# Substitutions in a minibinder against an Hsp20 family protein

The target is an Hsp20 family protein from a Candidatus Lokiarchaeota archaeon.

Target sequence: MTESIKSEEKPSVEKVEENKPRKRVFTPEFCSYTNEEGNGYLMEIELPGVDKDDILLKMNDENIFITGETDVIRYIGSYALCCPIEPKEARAIYKNGLLKIQAPFKEIELNTIDINVE

Starting binder: NNYPPYGYGYFTQKVLDILSDAIDYLEGVESDDFEEVYREFMARYPDVDLSDEEREQIRFFARYYFYFLKENN

This is the structural model for those sequences.
């Protein structure tokens, strides 16, 4: 018979609630790239040690807001984008402390008129 | 060569600490009136010397976070 090791071991480190350290706050590292197709961003945000469920990611046409935290660190980032994006088409994947975001540029309407040159 | 609009990601440590406080404060607030909530929050920092840019950073972040909480609850 093979048995699984049932871990009774939990984080047994007793935290002193009155003396719990305030979290240190940092801005995460942020990198952005134009994608290979030239029609959007690929963005990367480093959030080492943050669980996926503790990430808050909010975007509009021109901005990214990010928070994440561990037991001892809080990350806060606010980033402006040079080229407007379509946030409803954005996708984000988090793996191994790295948040990757793909977001297409907002479409441009080609409503042109002739301009008279005097 | 253009700079991005307001709200891009350089924060002084002073601002970061206030933003972290704002997250905790806003999560505990039931009011739907952002201007009232924000004014009460900022009243906690009467002696902190904040530049116009720093004030705009804090307000911009707090506003987006406030409405994010309302949309997801």
């Amino acid at each position: 018979m093979t048995e699984s090791i049932k871990s009774e071991e939990k984080p047994s480190v007793e935290k002193v609630e009155e003396n719990k350290p305030r979290k240190r706050v940092f801005t995460p590292e942020f990198c952005s790239y134009t994608n290979e197709e030239g029609n959007g961003y690929l963005m990367e945000i480093e959030l080492p040690g943050v669980d996926k469920d503790d990430i808050l990611l909010k975007m509009n046409d021109e901005n990214i807001f990010i928070t994440g935290e561990t037991d001892v660190i809080r990350y806060i980032g606010s980033y402006a984008l040079c080229c407007p994006i379509e946030p409803k088409e954005a996708r984000a994947i988090y793996k191994n402390g790295l948040l990757k975001i793909q977001a297409p540029f907002k479409e441009i309407e080609l409503n042109t008129i002739d301009i008279n040159v005097e | 060569n253009n700079y991005p609009p307001y709200g891009y990601g350089y924060f002084t440590q002073k601002v970061l600490d206030i933003l972290s406080d704002a997250i905790d404060y806003l999560e505990g607030v039931e009011s739907d009136d952002f201007e009232e909530v924000y004014r009460e929050f900022m009243a906690r920092y009467p002696d902190v010397d904040l530049s116009d840019e720093e004030r705009e950073q804090i307000r911009f972040f707090a506003r987006y976070y406030f409405y994010f909480l309302k949309e997801n609850n």

All structures and binding effects described here were computed, not measured.

## 1. L26->I

L26->I left predicted binding about the same, and the starting design remained the incumbent. Neither side chain at this helix 1 position touched the target steadily. Elsewhere, binder F68 lost target L56 and binder E71 lost its salt bridge to target K58, at no evident cost.

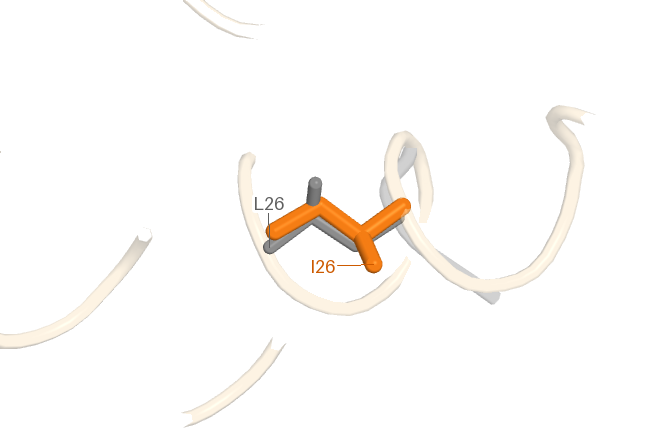
L26->I is shown with the old side chain gray and the new one orange; target residues, blue in these close-ups, are too distant to appear. These views use one predicted model apiece and draw its polar contacts as dashes; the discussion ignores those that don't recur across predictions.

## 2. L16->N/I23->W

The candidate L16->N/I23->W was predicted to bind more weakly. In helix 1, L16 had packed against target V25 and F26, and I23 against target R74 and I76. Asparagine instead met target R24 and hydrogen-bonded to the V25 backbone, while tryptophan lay against target T67, R74 and Y75. The binder shifted, and its L19 also left target I76. Lost hydrophobic packing may have outweighed the new contacts, though either substitution could be responsible.

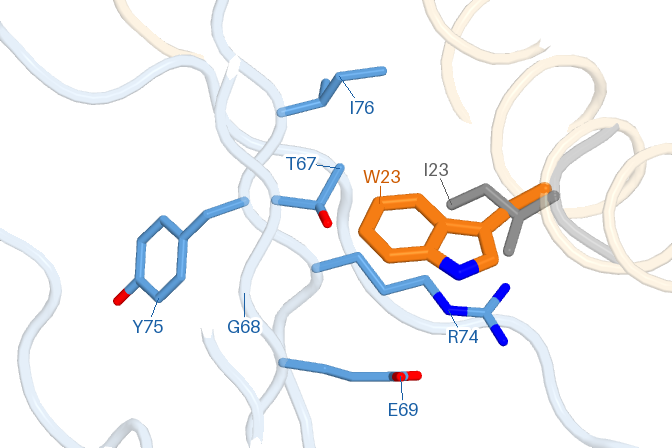
I23->W is shown near target T67, R74, Y75 and I76.

## 3. F11->L/D24->W

F11->L/D24->W ranked far worse. Loop residue F11 had rested on target S78, and D24 in helix 1 had formed a salt bridge with target R74. Tryptophan cannot supply that charge pairing, but the candidate could not be placed reliably on the target, so the cause remained uncertain.

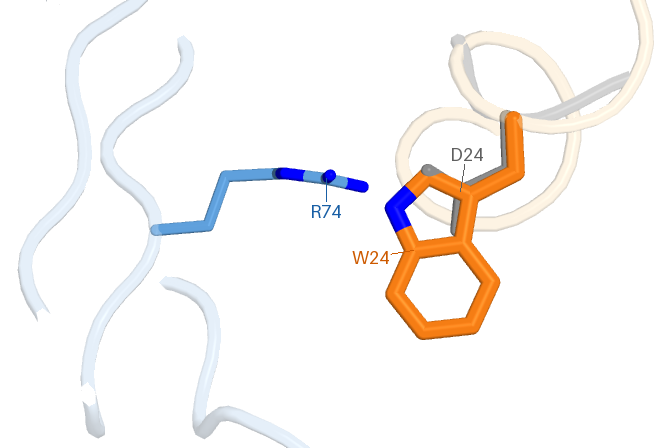
D24->W is laid onto the earlier pose beside target R74.

## 4. Y8->I/S20->Y/D24->E

The predicted effect of Y8->I/S20->Y/D24->E was negative. Loop residue 8 went from grazing target S78 to A80 to packing on target F30. In helix 1, S20 had hydrogen-bonded to target R74; tyrosine spread across target R22, K23, V25 and R74 and bonded to the K23 backbone instead. E24 only brushed R74. The broader contact apparently did not replace the polar bonds to that arginine.

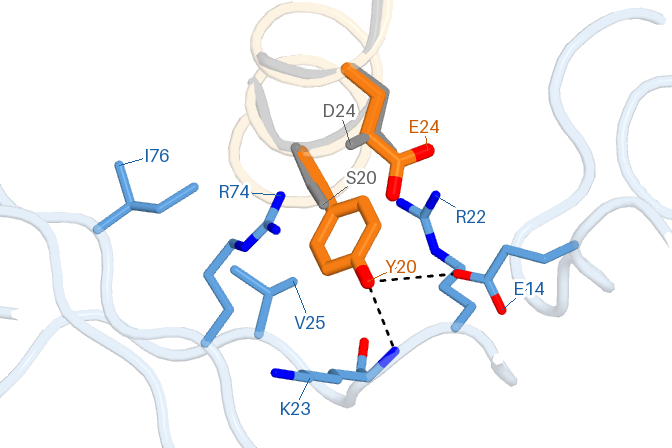
S20->Y and D24->E are shown with target R22, K23, V25 and R74.

## 5. L16->E/D17->I/S20->D

L16->E/D17->I/S20->D was predicted to weaken binding greatly, and no trustworthy pose emerged. All three helix 1 residues had faced target V25, D17 only marginally. Placing carboxylates where L16 and S20 had packed on this valine plausibly carried a heavy cost in shedding water.

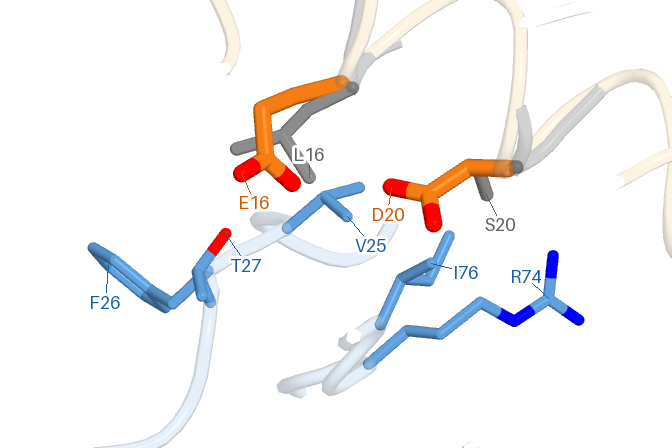
S20->D and L16->E are laid onto the earlier pose near target V25, F26 and R74.

## 6. L19->N

With L19->N alone, the candidate was inferior by the score. Asparagine still lay against target I76 from helix 1, and binder G7 gained a backbone hydrogen bond to target A80. An isoleucine side chain offers an amide no hydrogen-bonding partner, which probably made this a poorer contact than leucine's.

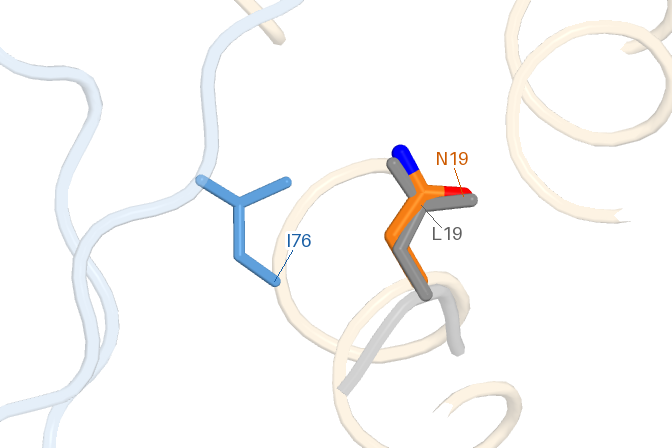
L19->N is shown beside target I76.

## 7. Q13->N/F60->L/F68->M

Q13->N/F60->L/F68->M ranked level with the incumbent. The shorter N13 in helix 1 lost the hydrogen bond to the target V25 backbone. In helix 3, L60 lost target F65, and M68 kept target L56 but not K58. Binder Y6 picked up target C82. Either the lost contacts mattered little in this pose or the changes offset one another.

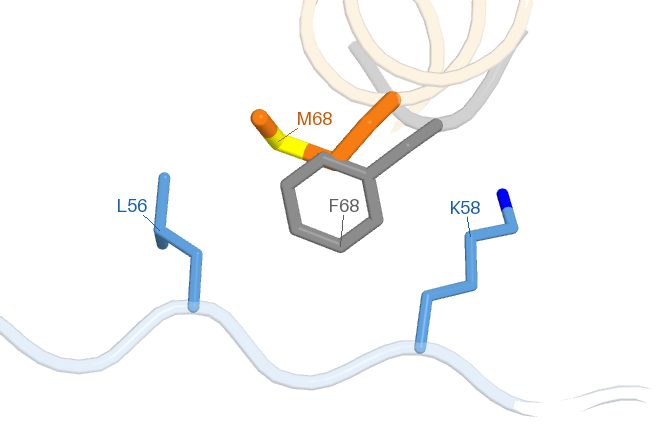
F68->M is shown with target L56 and K58.

## 8. N1->H/Y64->M/Y65->A

N1->H/Y64->M/Y65->A was predicted to bind more tightly and became the incumbent. Residue 1 had no steady contact in either form. In helix 3, Y64 had packed on target K58 and F65, and Y65 on target L56. Now M64 only skimmed target N63 and S78, while A65 sat against target F65.

The binder moved: its I23 reached target F65, its F61 reached target S78, and its F68 reached target M59, although contacts from binder F11 to target S78 and binder L16 to target F26 were among those lost. Removing two bulky rings may have let helix 3 settle around target F65, but no substitution was tested separately.

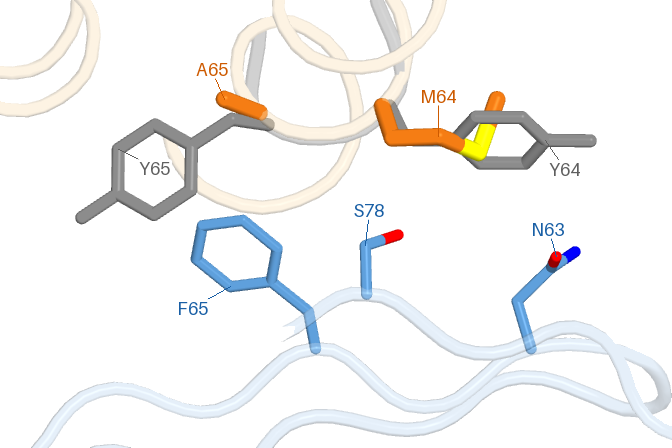
Y64->M and Y65->A are shown with target N63, F65 and S78.

## 9. F61->Y/Y67->E/F68->H

The helix 3 candidate F61->Y/Y67->E/F68->H ranked worse. Y61 gained a hydrogen bond to target S78 but lost I76, and E67 gave up a faint contact with target N60. F68 had covered target K58, M59, N60, N63 and F65, with a backbone hydrogen bond to K58; histidine packed only on target L56. The pose shifted, and binder I23 and A65 left target F65. Together, the more polar side chains seem to have undone the packing around that ring.

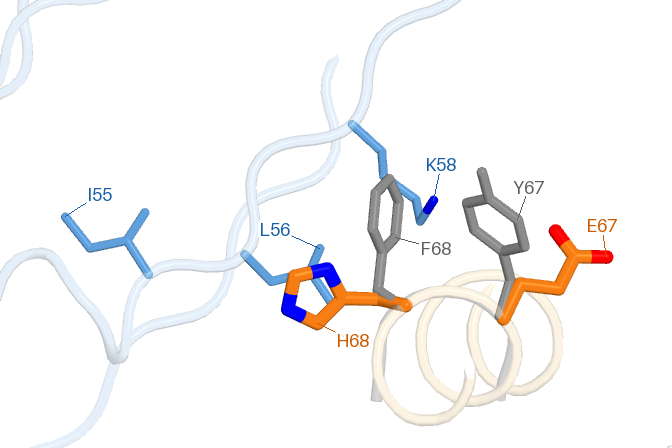
F68->H and Y67->E are shown near target I55, L56 and K58.

## 10. P4->L/L16->V

P4->L/L16->V was predicted to weaken binding. The loop proline had packed on target F30, whereas leucine found no steady partner. In helix 1, the shorter V16 kept target V25 but no longer reached I76. Either loss could explain the result, despite a new contact between binder F11 and target T27.

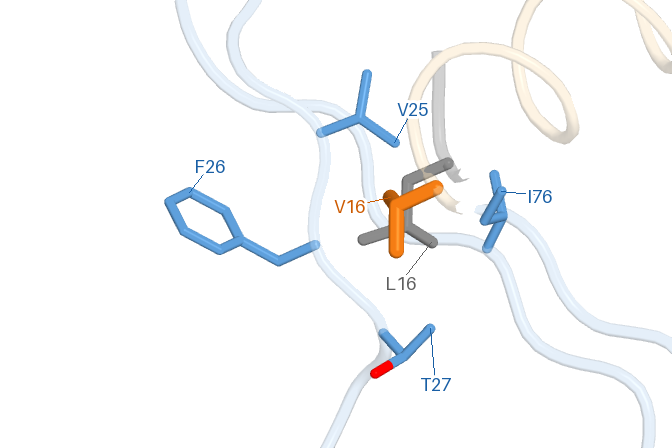
L16->V is shown with target V25, F26, T27 and I76.

## 11. F61->M

The single substitution F61->M had a negative predicted effect. Phenylalanine had spanned target F65, I76 and S78 from helix 3, and methionine retained only S78. Binder L19 also lost target I76, and binder F68 lost target N63. A flexible chain probably could not cover this strand surface as a flat ring did.

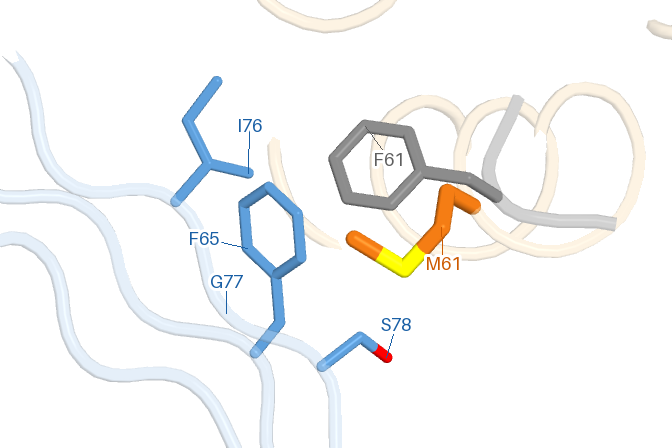
F61->M is shown against target F65, I76, G77 and S78.

## 12. L19->M

L19->M proved superior by the score and was carried forward. Methionine packed on target I76 as leucine had, while binder F11 gained target T27 and binder M64 gained target S78. Unlike the asparagine tried earlier, it kept the contact nonpolar, and its longer, flexible chain may have fitted the isoleucine better.

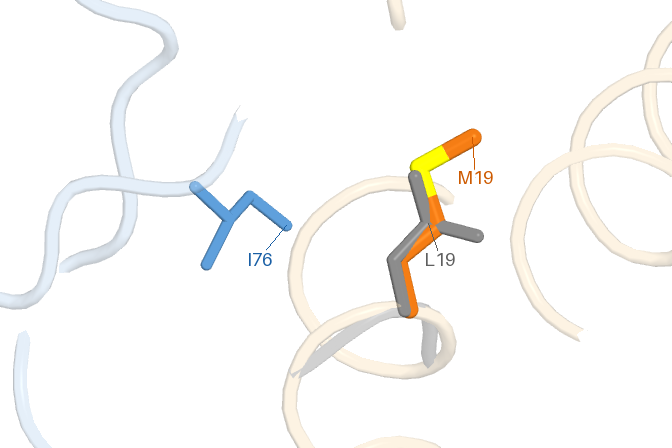
L19->M is shown beside target I76.

## 13. Y6->Q/D24->E/F61->H

For Y6->Q/D24->E/F61->H, predicted binding was essentially unchanged, so the incumbent stayed. Loop residue 6, previously without a steady partner, made a backbone hydrogen bond to target A80, and E24 preserved the salt bridge to target R74. H61 kept its ring on target F65 and hydrogen-bonded to S78, but lost I76 and G77. Binder M19 also lost target I76, while binder F60 gained target S78 to A80. Gains and losses may have balanced.

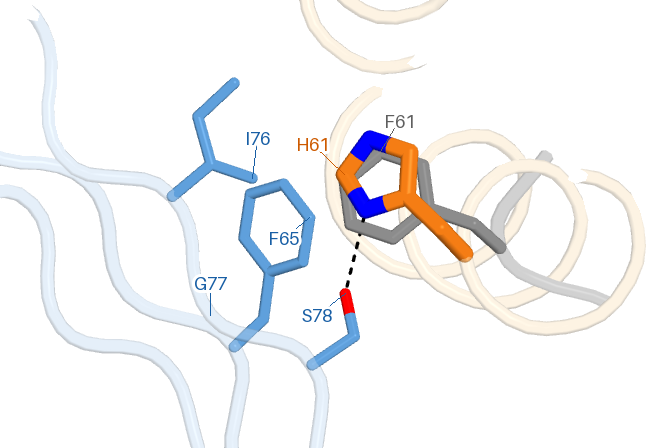
F61->H is shown against target F65, I76, G77 and S78.

## 14. F61->L/L69->E

Much weaker binding was predicted for F61->L/L69->E. Both helix 3 residues had packed on target F65. Leucine at 61 barely reached target S78, glutamate at 69 made no steady contact, and binder M19 came off target I76. Stripping hydrophobic cover from both F65 and I76 was the likely cause.

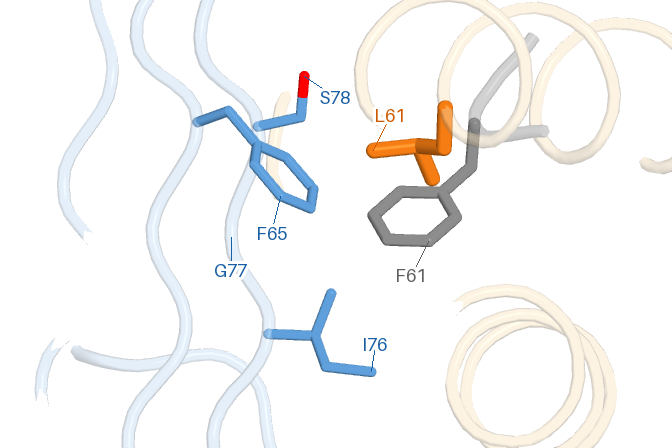
F61->L is shown with target F65, I76, G77 and S78.

## 15. G28->E/F60->Y

G28->E/F60->Y was predicted to strengthen binding and replaced the incumbent. Residue 28 had no steady target contact before or after, and residue 60 in helix 3 went from none to grazing target N63 and A80. Binder Y67 gained a hydrogen bond to target N60, while binder M64 lost target S78. These contacts explain little. Glutamate favors helices more than glycine does and may have steadied helix 1, but its effect was not isolated.

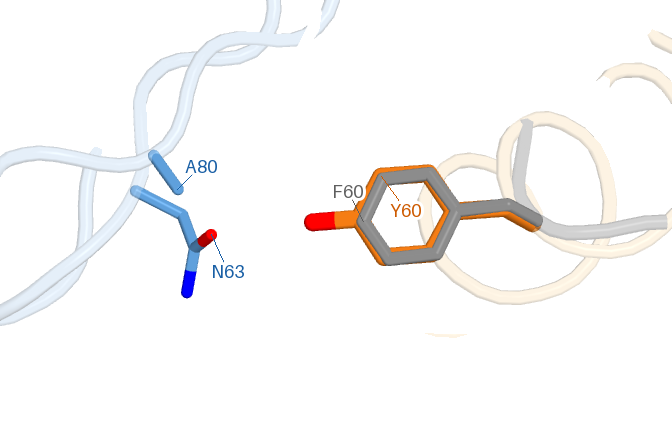
F60->Y is shown near target N63 and A80.

## 16. L16->Q/M19->A

By the score, L16->Q/M19->A was inferior. Glutamine still packed on target V25, but brought a polar group to a hydrophobic partner. Alanine scarcely reached target I76, where methionine had packed. Both changes plausibly weakened the nonpolar face of helix 1, even though binder F61 gained target G77.

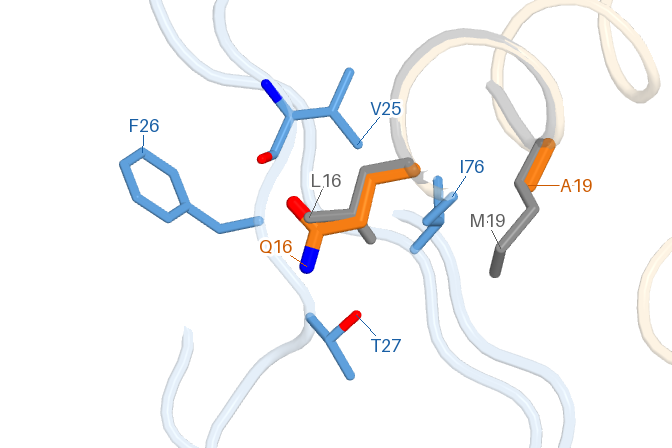
L16->Q and M19->A are shown with target V25, F26, T27 and I76.

## 17. A65->V

A65->V ranked far worse. Alanine had packed on target F65 from helix 3, yet the larger valine made no steady contact. The binder shifted, separating its I23 from target F65, its F11 from target T27 and its Y67 from target N60. This pose apparently left no room for a branched side chain, and valine's poorer fit to a helix may have added to the cost.

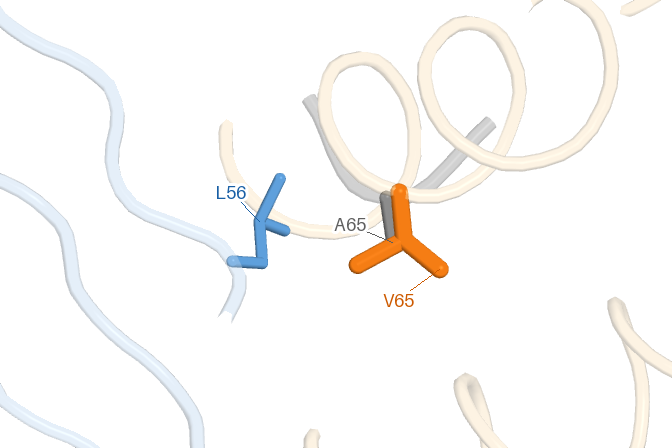
A65->V is shown near target L56.

## 18. F61->L

On its own, F61->L was predicted to bind more weakly. Leucine lost target F65 and I76 and only brushed S78. The pose moved, and binder M19 left target I76, though binder Y60 gained a hydrogen bond to target S78. As with methionine, hydrophobicity without a ring seemed insufficient. The larger drop in candidate 14 suggests that L69->E had also hurt, although the incumbents differed.

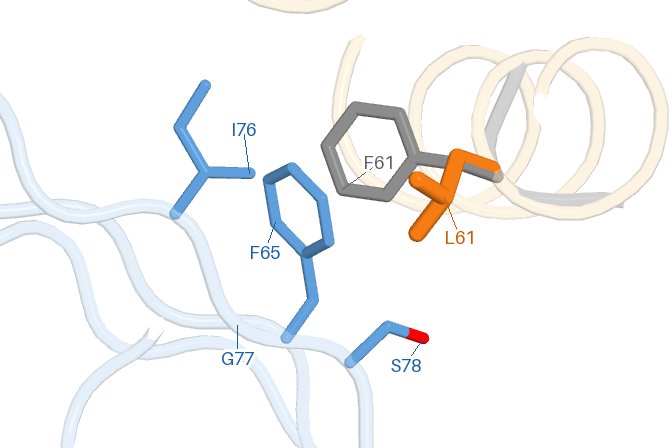
F61->L is shown alongside target F65, I76, G77 and S78.

## The final design

Candidate 15 was the best overall. It carried N1->H/L19->M/G28->E/F60->Y/Y64->M/Y65->A and ranked far better than the start, with a confidently predicted interface.

Final binder: HNYPPYGYGYFTQKVLDIMSDAIDYLEEVESDDFEEVYREFMARYPDVDLSDEEREQIRYFARMAFYFLKENN

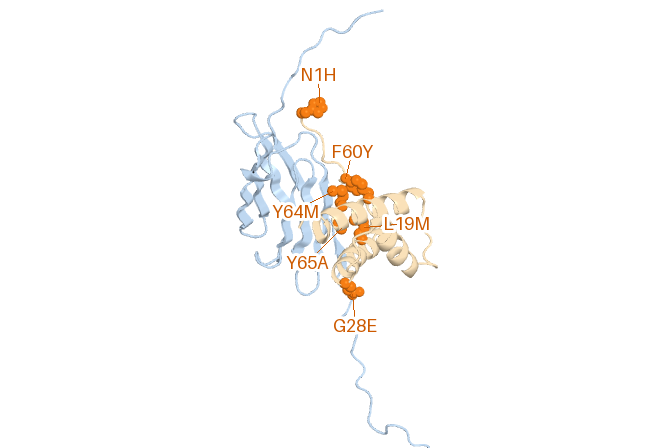
The final complex is shown with the target pale blue, the binder pale orange and the side chains that differ from the start as orange spheres.

## What the predictions favor against this target

The predictions favor hydrophobic cover over target F65 and I76, which lie in strands. Phenylalanine at binder position 61 spanned both, and methionine and leucine each fell short; histidine broke even only alongside other substitutions. Methionine at binder 19 suited target I76 better than leucine, while asparagine did worse. Binder I23 and L69 completed the patch. In the final pose, binder 65 appeared to need a very small side chain, with alanine far ahead of valine. Next to it, binder F68 covered target K58 to N60, N63 and F65, though its contribution was never isolated.

Along helix 1, the models favor leucine at binder 16 against target V25, and a small serine at 20 and an acid at 24 facing target R74. This evidence came from combined substitutions and is less certain. Hydrogen bonds from binder Q13 to the target V25 backbone and binder Y67 to target N60, and a salt bridge from binder D21 to target R22, rounded out the interface.

The predictions argue against polar or charged groups on the hydrophobic patch, bulky replacements around target R74, and branching at binder 65. New hydrogen bonds did not rescue candidates that gave up packing on target F65 and I76.